# Reading a nanobody's interface with a DUF2442 protein

The surface this nanobody covers combines strands carrying tyrosines and aspartates, an adjoining loop, and helices with both oily and acidic side chains. It belongs to a DUF2442 domain-containing protein from Chloroflexota, and the sequence may represent just one domain.

Target: MQEPVIHETRNEARGLRFTETHVMVDLADGRIIGVPLHFFPLLEAATDAEKENYRLYGLSIYWDDIDDGIDLTAMISGLYIPPTREYLEELRLSLGARLAATT

Starting nanobody: QVQLQESGGGLVQAGGSLRLSCTYSGQTSKVKKVGWFRQAPGKERETVATINRLGRFIQYADAVKGRFTISRDNAKDTVYLEMNSLKPEDTAVYYCASARGYLDEDTADNWGQGTQVTVSS

Predicted complex (target, then binder):
Amino acid sequence: MQEPVIHETRNEARGLRFTETHVMVDLADGRIIGVPLHFFPLLEAATDAEKENYRLYGLSIYWDDIDDGIDLTAMISGLYIPPTREYLEELRLSLGARLAATT
Amino acid sequence: QVQLQESGGGLVQAGGSLRLSCTYSGQTSKVKKVGWFRQAPGKERETVATINRLGRFIQYADAVKGRFTISRDNAKDTVYLEMNSLKPEDTAVYYCASARGYLDEDTADNWGQGTQVTVSS
Repeated sequence: MQEPVIHETRNEARGLRFTETHVMVDLADGRIIGVPLHFFPLLEAATDAEKENYRLYGLSIYWDDIDDGIDLTAMISGLYIPPTREYLEELRLSLGARLAATT
Repeated sequence: QVQLQESGGGLVQAGGSLRLSCTYSGQTSKVKKVGWFRQAPGKERETVATINRLGRFIQYADAVKGRFTISRDNAKDTVYLEMNSLKPEDTAVYYCASARGYLDEDTADNWGQGTQVTVSS
């Protein structure tokens, strides 16, 4: 006798992987959502170790090392928030710090 | 050491609006995520909203989505919570908290003293 399946209406991220151009997120309902990396310059510039250090919270993904994340609900709705001036300044400083550390 | 100070609480009728402020001081370079939490009498403290340092990653509790807006002004070292369409269920002490990374009630590094919000029916 099979137990009844209780369907939760909540979908959630289950895992992810990176391609050259996207982060591909597996959802609990079986969908796969591709998010372009160029929408998230700090994530695009991150090292492999930084990209691996993430947390999943429902339909959100957060990367501790870069203090940035993806809200899949917004991405699925077609909403994109361009990088703010402050965000681009942080990217520039982070890249500069990496160059300084190699000298 | 980081210090957090809330303001803006008070009494408001259902359907009304309030704006809370959280100003942080001290070692502000250690303040990355900031969030609002609340605790009603007899209930556990719960997350209301969080915002990362650069303001791009925002999370809301389901109960407040569409009604509350968190925002941040790094030039003033201040985080705001705009609360609209308030309900009696929103009555609680609201706390500001900060962390150097992921922020929930267990990972917060610093807490404010809290500000009372009371929503009358």

Every structure and binding effect here is computed by a model, not measured. Numbering runs sequentially along each chain, without an antibody scheme, and CDR1, CDR2 and CDR3 are the nanobody's binding loops.

Each mutant carries one or more swaps in the binder and is compared with the parent, the best design so far. It replaces the parent only if predicted to bind better.

## CDR2 across the strands and helix

After F57T and Y102L, does the binder hold the target more or less avidly? Prediction: much less avidly, it seems.

In the parent, CDR2's Phe57 lies across the target's Ser60, Ile61, Tyr62, Gly69 and Ile70, while CDR3's Tyr102 rests against the target's Arg55, Tyr57 and Tyr62. With both rings gone, the model cannot place the binder reliably. Either loss could be responsible.

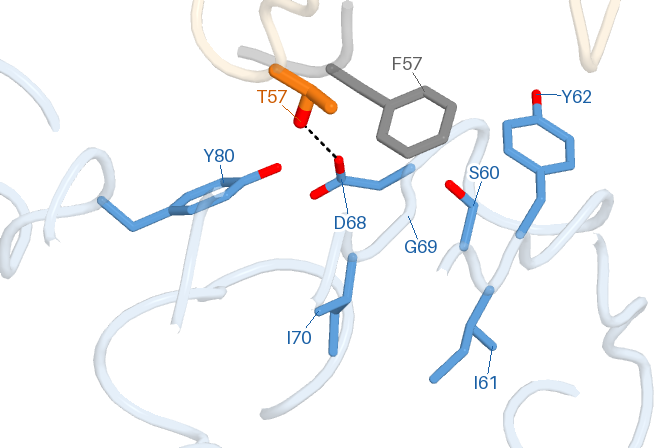
F57T near the target's Tyr62, Gly69 and Ile70, with the old side chain gray, the new one orange and target residues blue. Throughout, dashed lines are the polar contacts of just the one model drawn; a bond that most other predictions lack is treated as absent in the text.

Gain, loss or no change from L54I with R56P? Prediction: loss.

In CDR2, Leu54 sits against the target's helix at Glu86, Tyr87 and Glu90. Its neighbor Arg56 hydrogen-bonds to the backbone of the target's Phe39 and Ile81 and leans on Tyr87. Proline cannot donate those bonds, and isoleucine branches closer to the backbone than leucine. Either may explain why no dependable pose emerges.

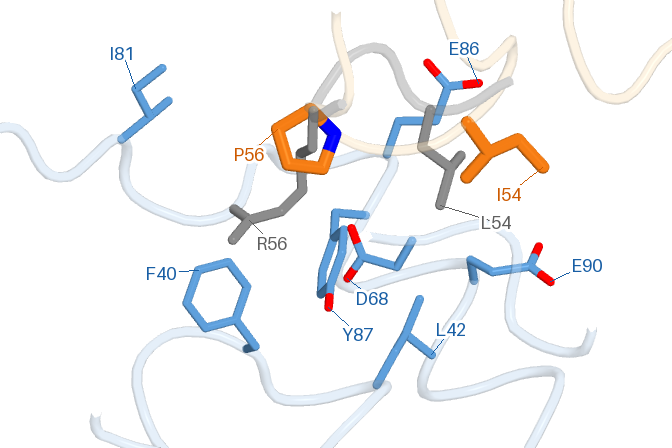
L54I and R56P laid onto the parent's pose, near the target's Ile81, Tyr87 and Glu90.

Would F57N alone hurt how this binder sticks to the target? Prediction: yes, badly.

The binder's position becomes uncertain. Asparagine is small and polar, and probably cannot replace the broad face that phenylalanine presents to the target's strands.

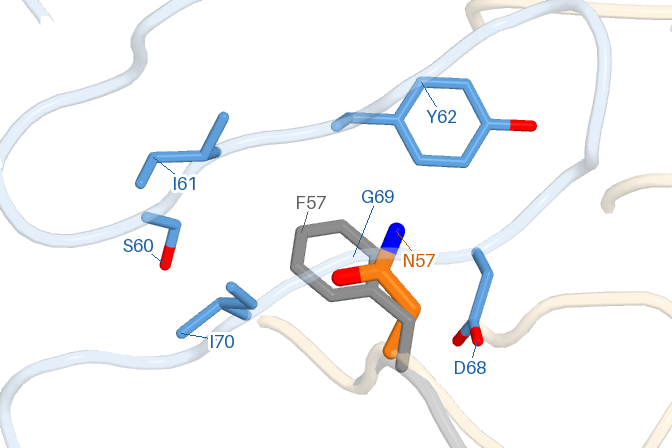
F57N laid onto the parent's pose, near the target's Ile61, Tyr62 and Ile70.

Briefly: L54P and binding? Prediction: impairs it.

Again the model finds no trustworthy arrangement. Proline offers less reach toward the target's Tyr87 than leucine and restricts the backbone, so it may both lose packing and distort CDR2.

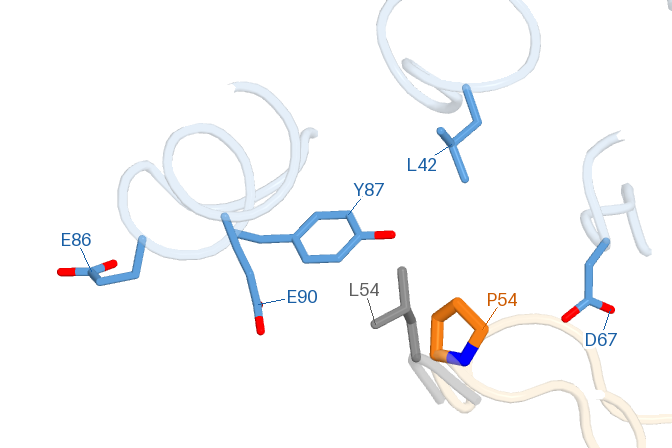
L54P beside the target's Glu86, Tyr87 and Glu90.

After F57V and Y102D, is binding more or less avid? Prediction: less avid, it seems.

Valine is hydrophobic but short, and aspartate puts a charge where a ring lay against the target's tyrosines. The pose is too uncertain to reveal new contacts or separate the two effects.

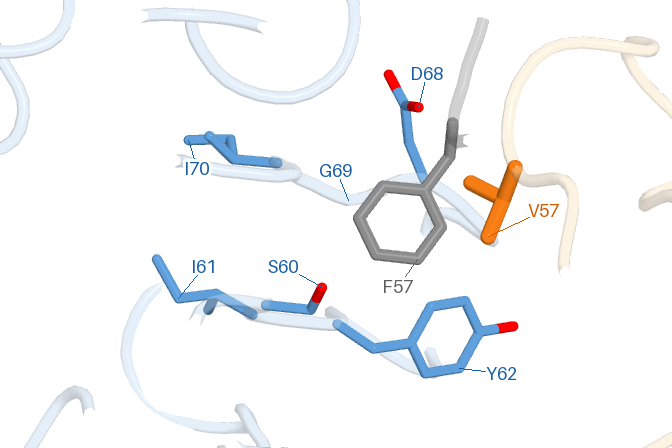
F57V near the target's Ile61, Tyr62 and Ile70.

Gain, loss or no change from F57S? Prediction: a large loss.

Serine, like asparagine, leaves the binder without a convincing pose. These single swaps suggest that the strand surface around the target's Tyr62 and Ile70 needs covering by a sizeable nonpolar group.

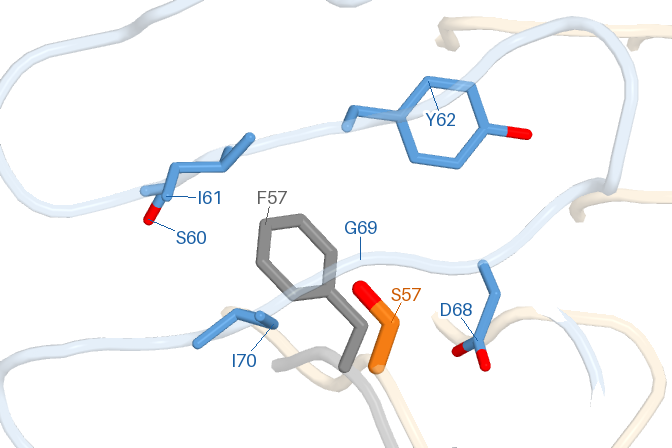
F57S near the target's Ser60, Tyr62 and Ile70.

## Around the target's Tyr62

Would R56S with Y102F hurt binding? Prediction: no, it should help, actually.

The binder's Ser56 gives up arginine's contacts and hydrogen-bonds to the target's Asp68. Phe102 keeps the old ring's packing partners and adds a backbone hydrogen bond to the target's Asp64. The binder's Gln59 gains a hydrogen bond to the target's Tyr57, while its Phe57 slips off the target's Ser60 and Ile61. Neither swap can take sole credit, and both enter the new parent.

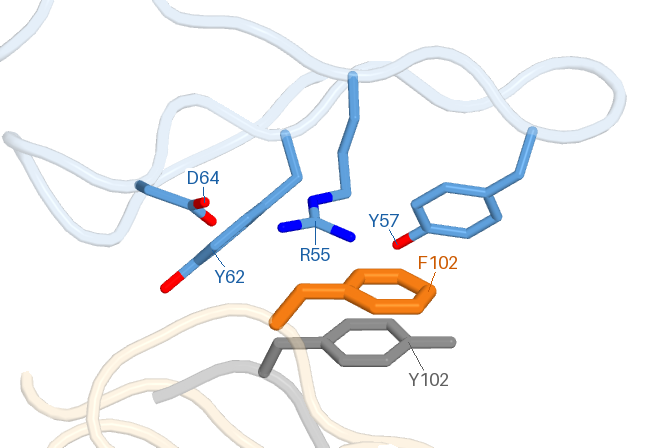
Y102F beside the target's Arg55, Tyr57, Tyr62 and Asp64.

Briefly: K33N and binding? Prediction: improves it greatly.

In CDR1, Lys33 only rests against the target's Tyr62, whereas Asn33 hydrogen-bonds to it. A short amide plausibly suits this spot better than a long, flexible, charged chain.

The pose also shifts. The binder's Arg53 exchanges its backbone bond to the target's Asp67 for packing on Leu95, and Gln59 moves from the target's Tyr57 to Asp71. This mutant becomes the parent.

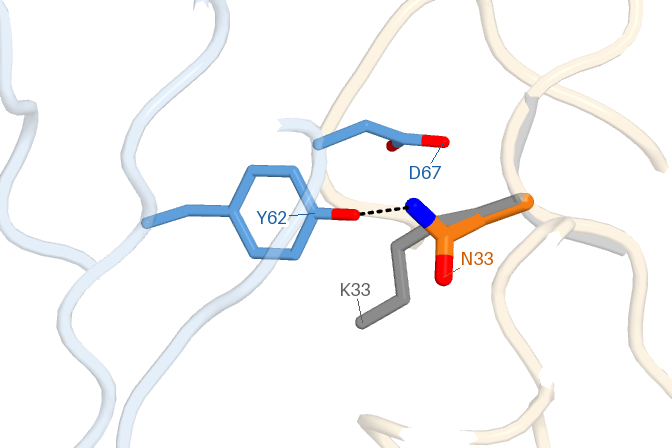
K33N near the target's Tyr62 and Asp67, with the old binder laid onto the new pose.

## Packing by CDR2 and CDR3

After L54R and F102V, does the binder hold on more or less avidly? Prediction: far less avidly, it seems.

The parent's Leu54 now touches the target's Leu91, and its Phe102 covers the target's Tyr57, Ser60 and Tyr62. The mutant has no reliable pose. A charge at the first hydrophobic contact or a smaller side chain at the second could be the cause.

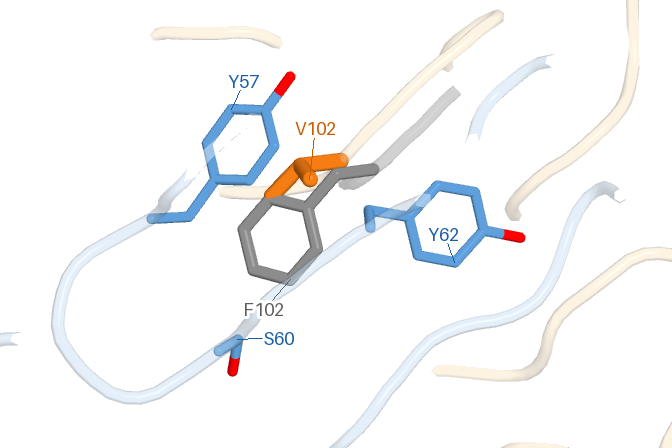
F102V laid onto the parent's pose, near the target's Tyr57, Ser60 and Tyr62.

Gain, loss or no change from N52H with F57G? Prediction: a large loss.

CDR2's Asn52 hydrogen-bonds to the backbone of the target's Asp67, which bulkier histidine may be unable to do. Glycine removes the ring covering the target's Tyr62, Gly69, Ile70 and Asp71. The model cannot settle the complex, and given the earlier Phe57 swaps, glycine alone might explain that.

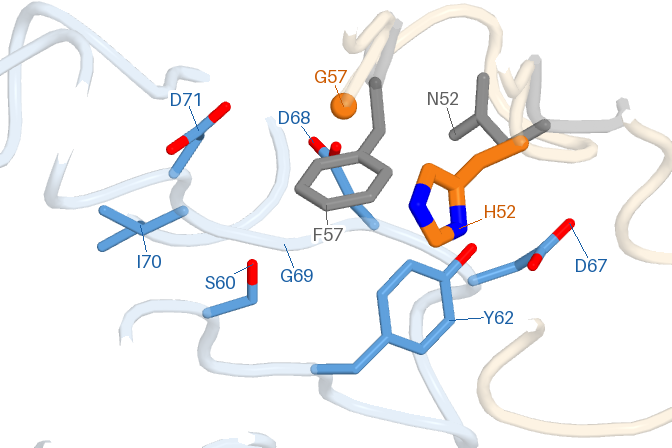
N52H and F57G laid onto the parent's pose, near the target's Tyr62, Asp67 and Ile70.

Would L54F hurt how the binder sticks? Prediction: yes, it should hurt.

Phenylalanine keeps leucine's contact with the target's Leu91 and also reaches Leu42, Asp67, Arg92 and Leu95. However, the binder's Gln59 loses the target's Asp71, and at the target's Ser60 the binder's Phe57 gains contact as Phe102 loses it. The larger ring may gain local packing at the expense of the overall fit.

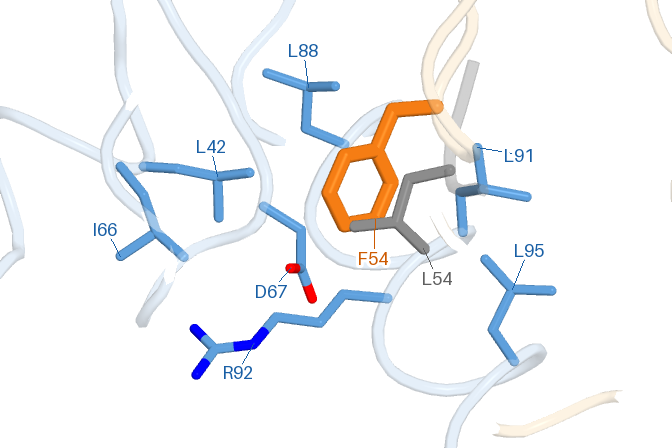
L54F among the target's Leu42, Leu91, Arg92 and Leu95.

Briefly: D104F and binding? Prediction: impairs it severely.

CDR3's Asp104 only grazes the target's Tyr57, and phenylalanine finds no lasting partner. The binder's Gln59 also stops packing against the target's Asp71. These small changes do not explain so large a drop.

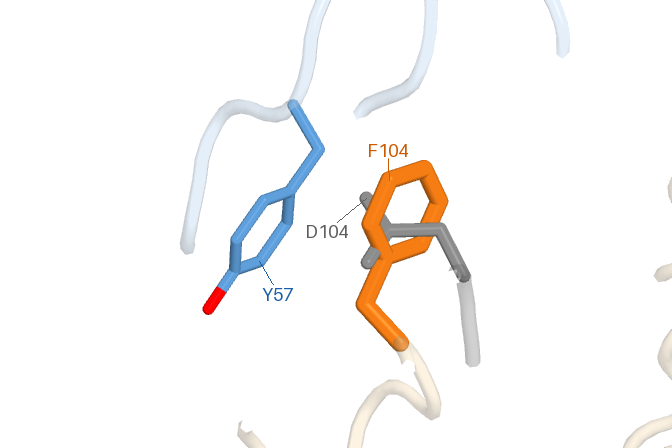
D104F near the target's Tyr57.

After F57L and F102W, is binding more or less avid? Prediction: less avid, it seems.

The binder's Leu57 still reaches the target's Tyr62 and Gly69 but misses Ile70 and Asp71, while Trp102 keeps phenylalanine's partners. The binder's Ser29 picks up the target's Leu99, and Gln59 loses the target's Asp71. Reduced coverage by leucine is a plausible cause, though tryptophan may contribute.

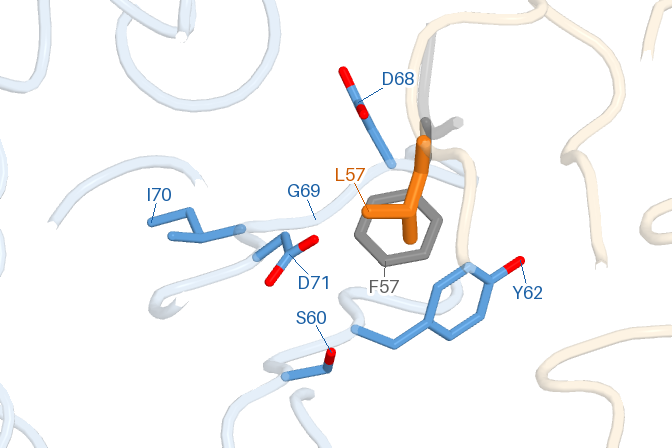
F57L near the target's Tyr62, Gly69, Ile70 and Asp71.

## Near the target's Asp67 and Asp68

Gain, loss or no change from R53W with S56H? Prediction: a large loss.

In CDR2, Trp53 keeps arginine's contact with the target's Leu95 and adds packing and a backbone bond at Asp67. His56 preserves serine's bond to the target's Asp68 and packs against it. Yet the pose shifts, and despite some gains elsewhere, the binder's Lys32 leaves the target's Asp67 and Gln59 leaves Asp71. Losing a positive charge near acidic residues may outweigh the added packing.

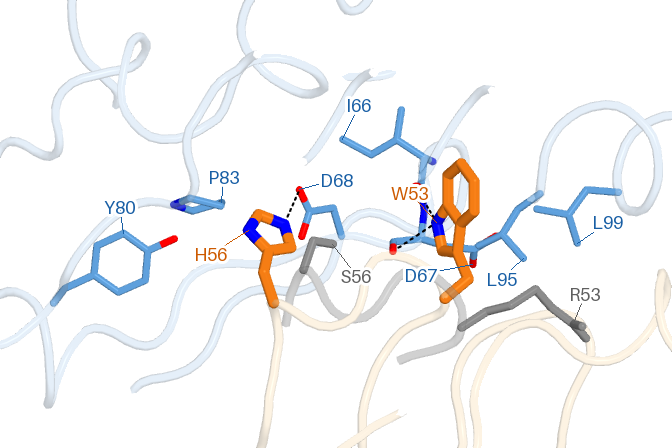
R53W and S56H near the target's Asp67, Asp68 and Leu95.

Would R53L hurt binding? Prediction: yes, badly.

Leucine still touches the target's Leu95, and both its backbone and the binder's Asn33 gain hydrogen bonds to the target's Asp67. Meanwhile the binder's Gln59 loses the target's Asp71, and Phe102 loses Ser60. As with tryptophan, the missing positive charge may matter, although the parent shows no salt bridge from Arg53.

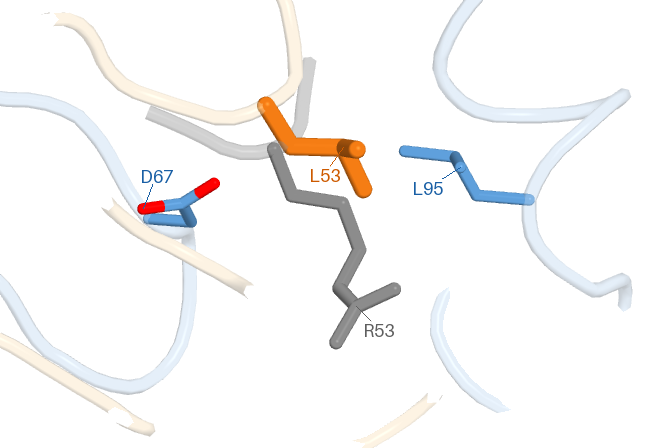
R53L beside the target's Asp67 and Leu95.

Briefly: S56R with F102Y, and binding? Prediction: improves it.

These swaps restore the starting residues, now alongside Asn33. In place of serine's bond to the target's Asp68, Arg56 bonds to the backbone of the target's Phe39 and Ile81 and packs against Pro83 and Tyr87. Tyr102 rests on the target's Tyr57 and Tyr62, and its backbone bonds to Asp64.

The pose shifts, drawing the binder's Arg53 and Leu54 off the target's Leu95 and Leu91. The binder's Lys32 and Arg53 form salt bridges with the target's Asp67, and Asn52 bonds to the target's Tyr62. Both swaps are kept. The opposite exchange helped when Lys33 was present, so the pair's predicted value depends on its context.

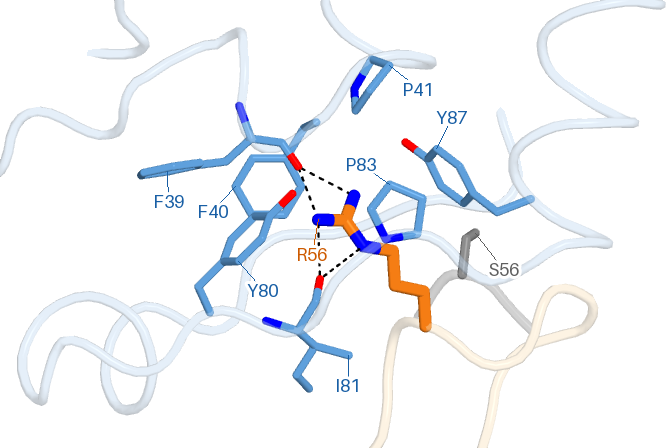
S56R near the target's Phe39, Ile81, Pro83 and Tyr87.

## The helix face and the strand edge

After L54G and G101A, does the binder hold on more or less avidly? Prediction: much less avidly, it seems.

The parent's Leu54 lies against the target's Glu86, Tyr87 and Glu90, with a backbone bond to Thr84. Glycine merely brushes the target's Tyr87. CDR3's Ala101 skims the target's Asp64, much as glycine did. The salt bridges to the target's Asp67 and the bond from the binder's Asn52 to Tyr62 disappear. Lost helix packing is a likely contributor, but the swaps are not separated.

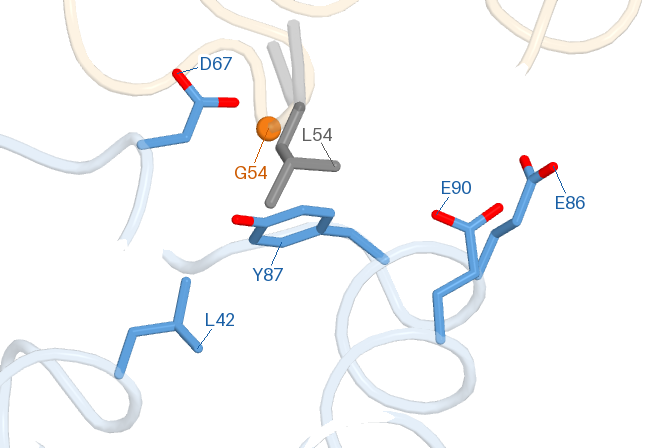
L54G beside the target's Glu86, Tyr87 and Glu90.

Gain, loss or no change from F57H with G101S? Prediction: a large loss.

The binder's His57 bonds to the target's Ser60 and still touches Gly69 and Ile70, but leaves Tyr62 and Asp71. Ser101 bonds to the target's Asp64 as Tyr102 loses its bond there. The binder's Lys32 and Asn52 also lose their links to the target's Asp67 and Tyr62, respectively. The new hydrogen bonds apparently cannot repay these losses.

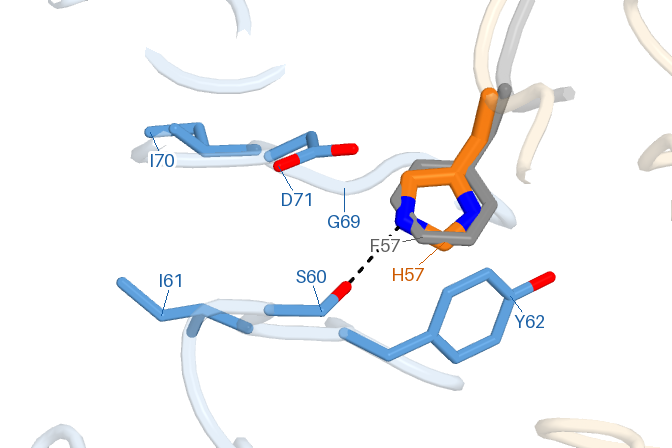
F57H near the target's Ser60, Tyr62, Gly69 and Ile70.

Would L54S with Q59E hurt how this binder sticks? Prediction: yes, badly.

Serine lacks leucine's bulk against the helix. CDR2's Gln59 hydrogen-bonds to the target's Ser60, and glutamate would bring a negative charge to an already acidic surface. With no credible pose, both explanations remain inferences.

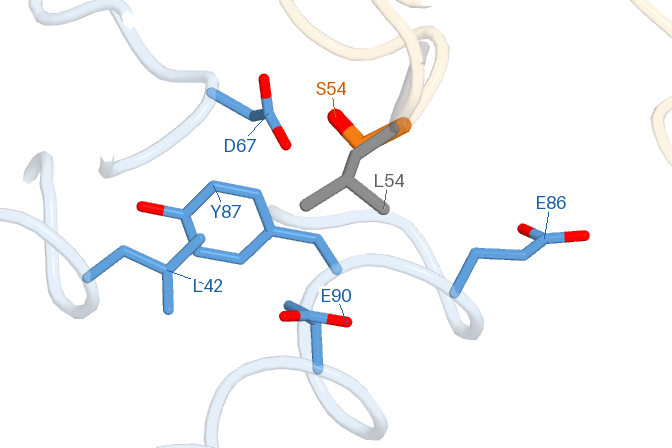
L54S laid onto the parent's pose, near the target's Glu86, Tyr87 and Glu90.

## What this target wants from a binder

The best design is the parent produced by S56R and F102Y. It differs from the start only by K33N, yet is predicted to bind far better, with a confidently modelled interface.

Final nanobody: QVQLQESGGGLVQAGGSLRLSCTYSGQTSKVKNVGWFRQAPGKERETVATINRLGRFIQYADAVKGRFTISRDNAKDTVYLEMNSLKPEDTAVYYCASARGYLDEDTADNWGQGTQVTVSS

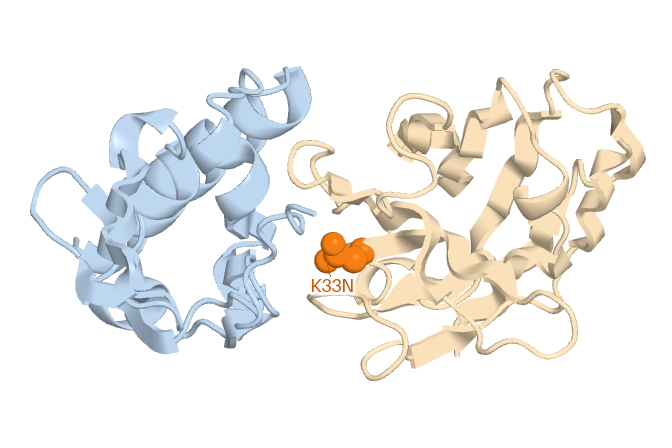
The final complex, with the target pale blue, the binder pale orange and the side chain that differs from the start as orange spheres.

The predictions favor surrounding the target's Tyr62 with hydrogen-bonding amides at binder positions 33 and 52 and aromatic rings at 57 and 102. Phenylalanine is preferred at 57, while tyrosine or phenylalanine can serve at 102. Against the target's helix they favor the binder's Leu54, with Arg56 reaching the nearby backbone when Asn33 is present. The binder's Lys32 and Arg53 supply positive charge for the target's Asp67, Arg53 also pairs with the target's Glu90, and Gln59 bonds to the target's Ser60.

The predictions argue against small or polar residues at binder position 57, proline or phenylalanine at 54, a hydrophobic replacement for Arg53, and phenylalanine at 104. They also discourage adding local contacts at the cost of those already holding the rest of the interface.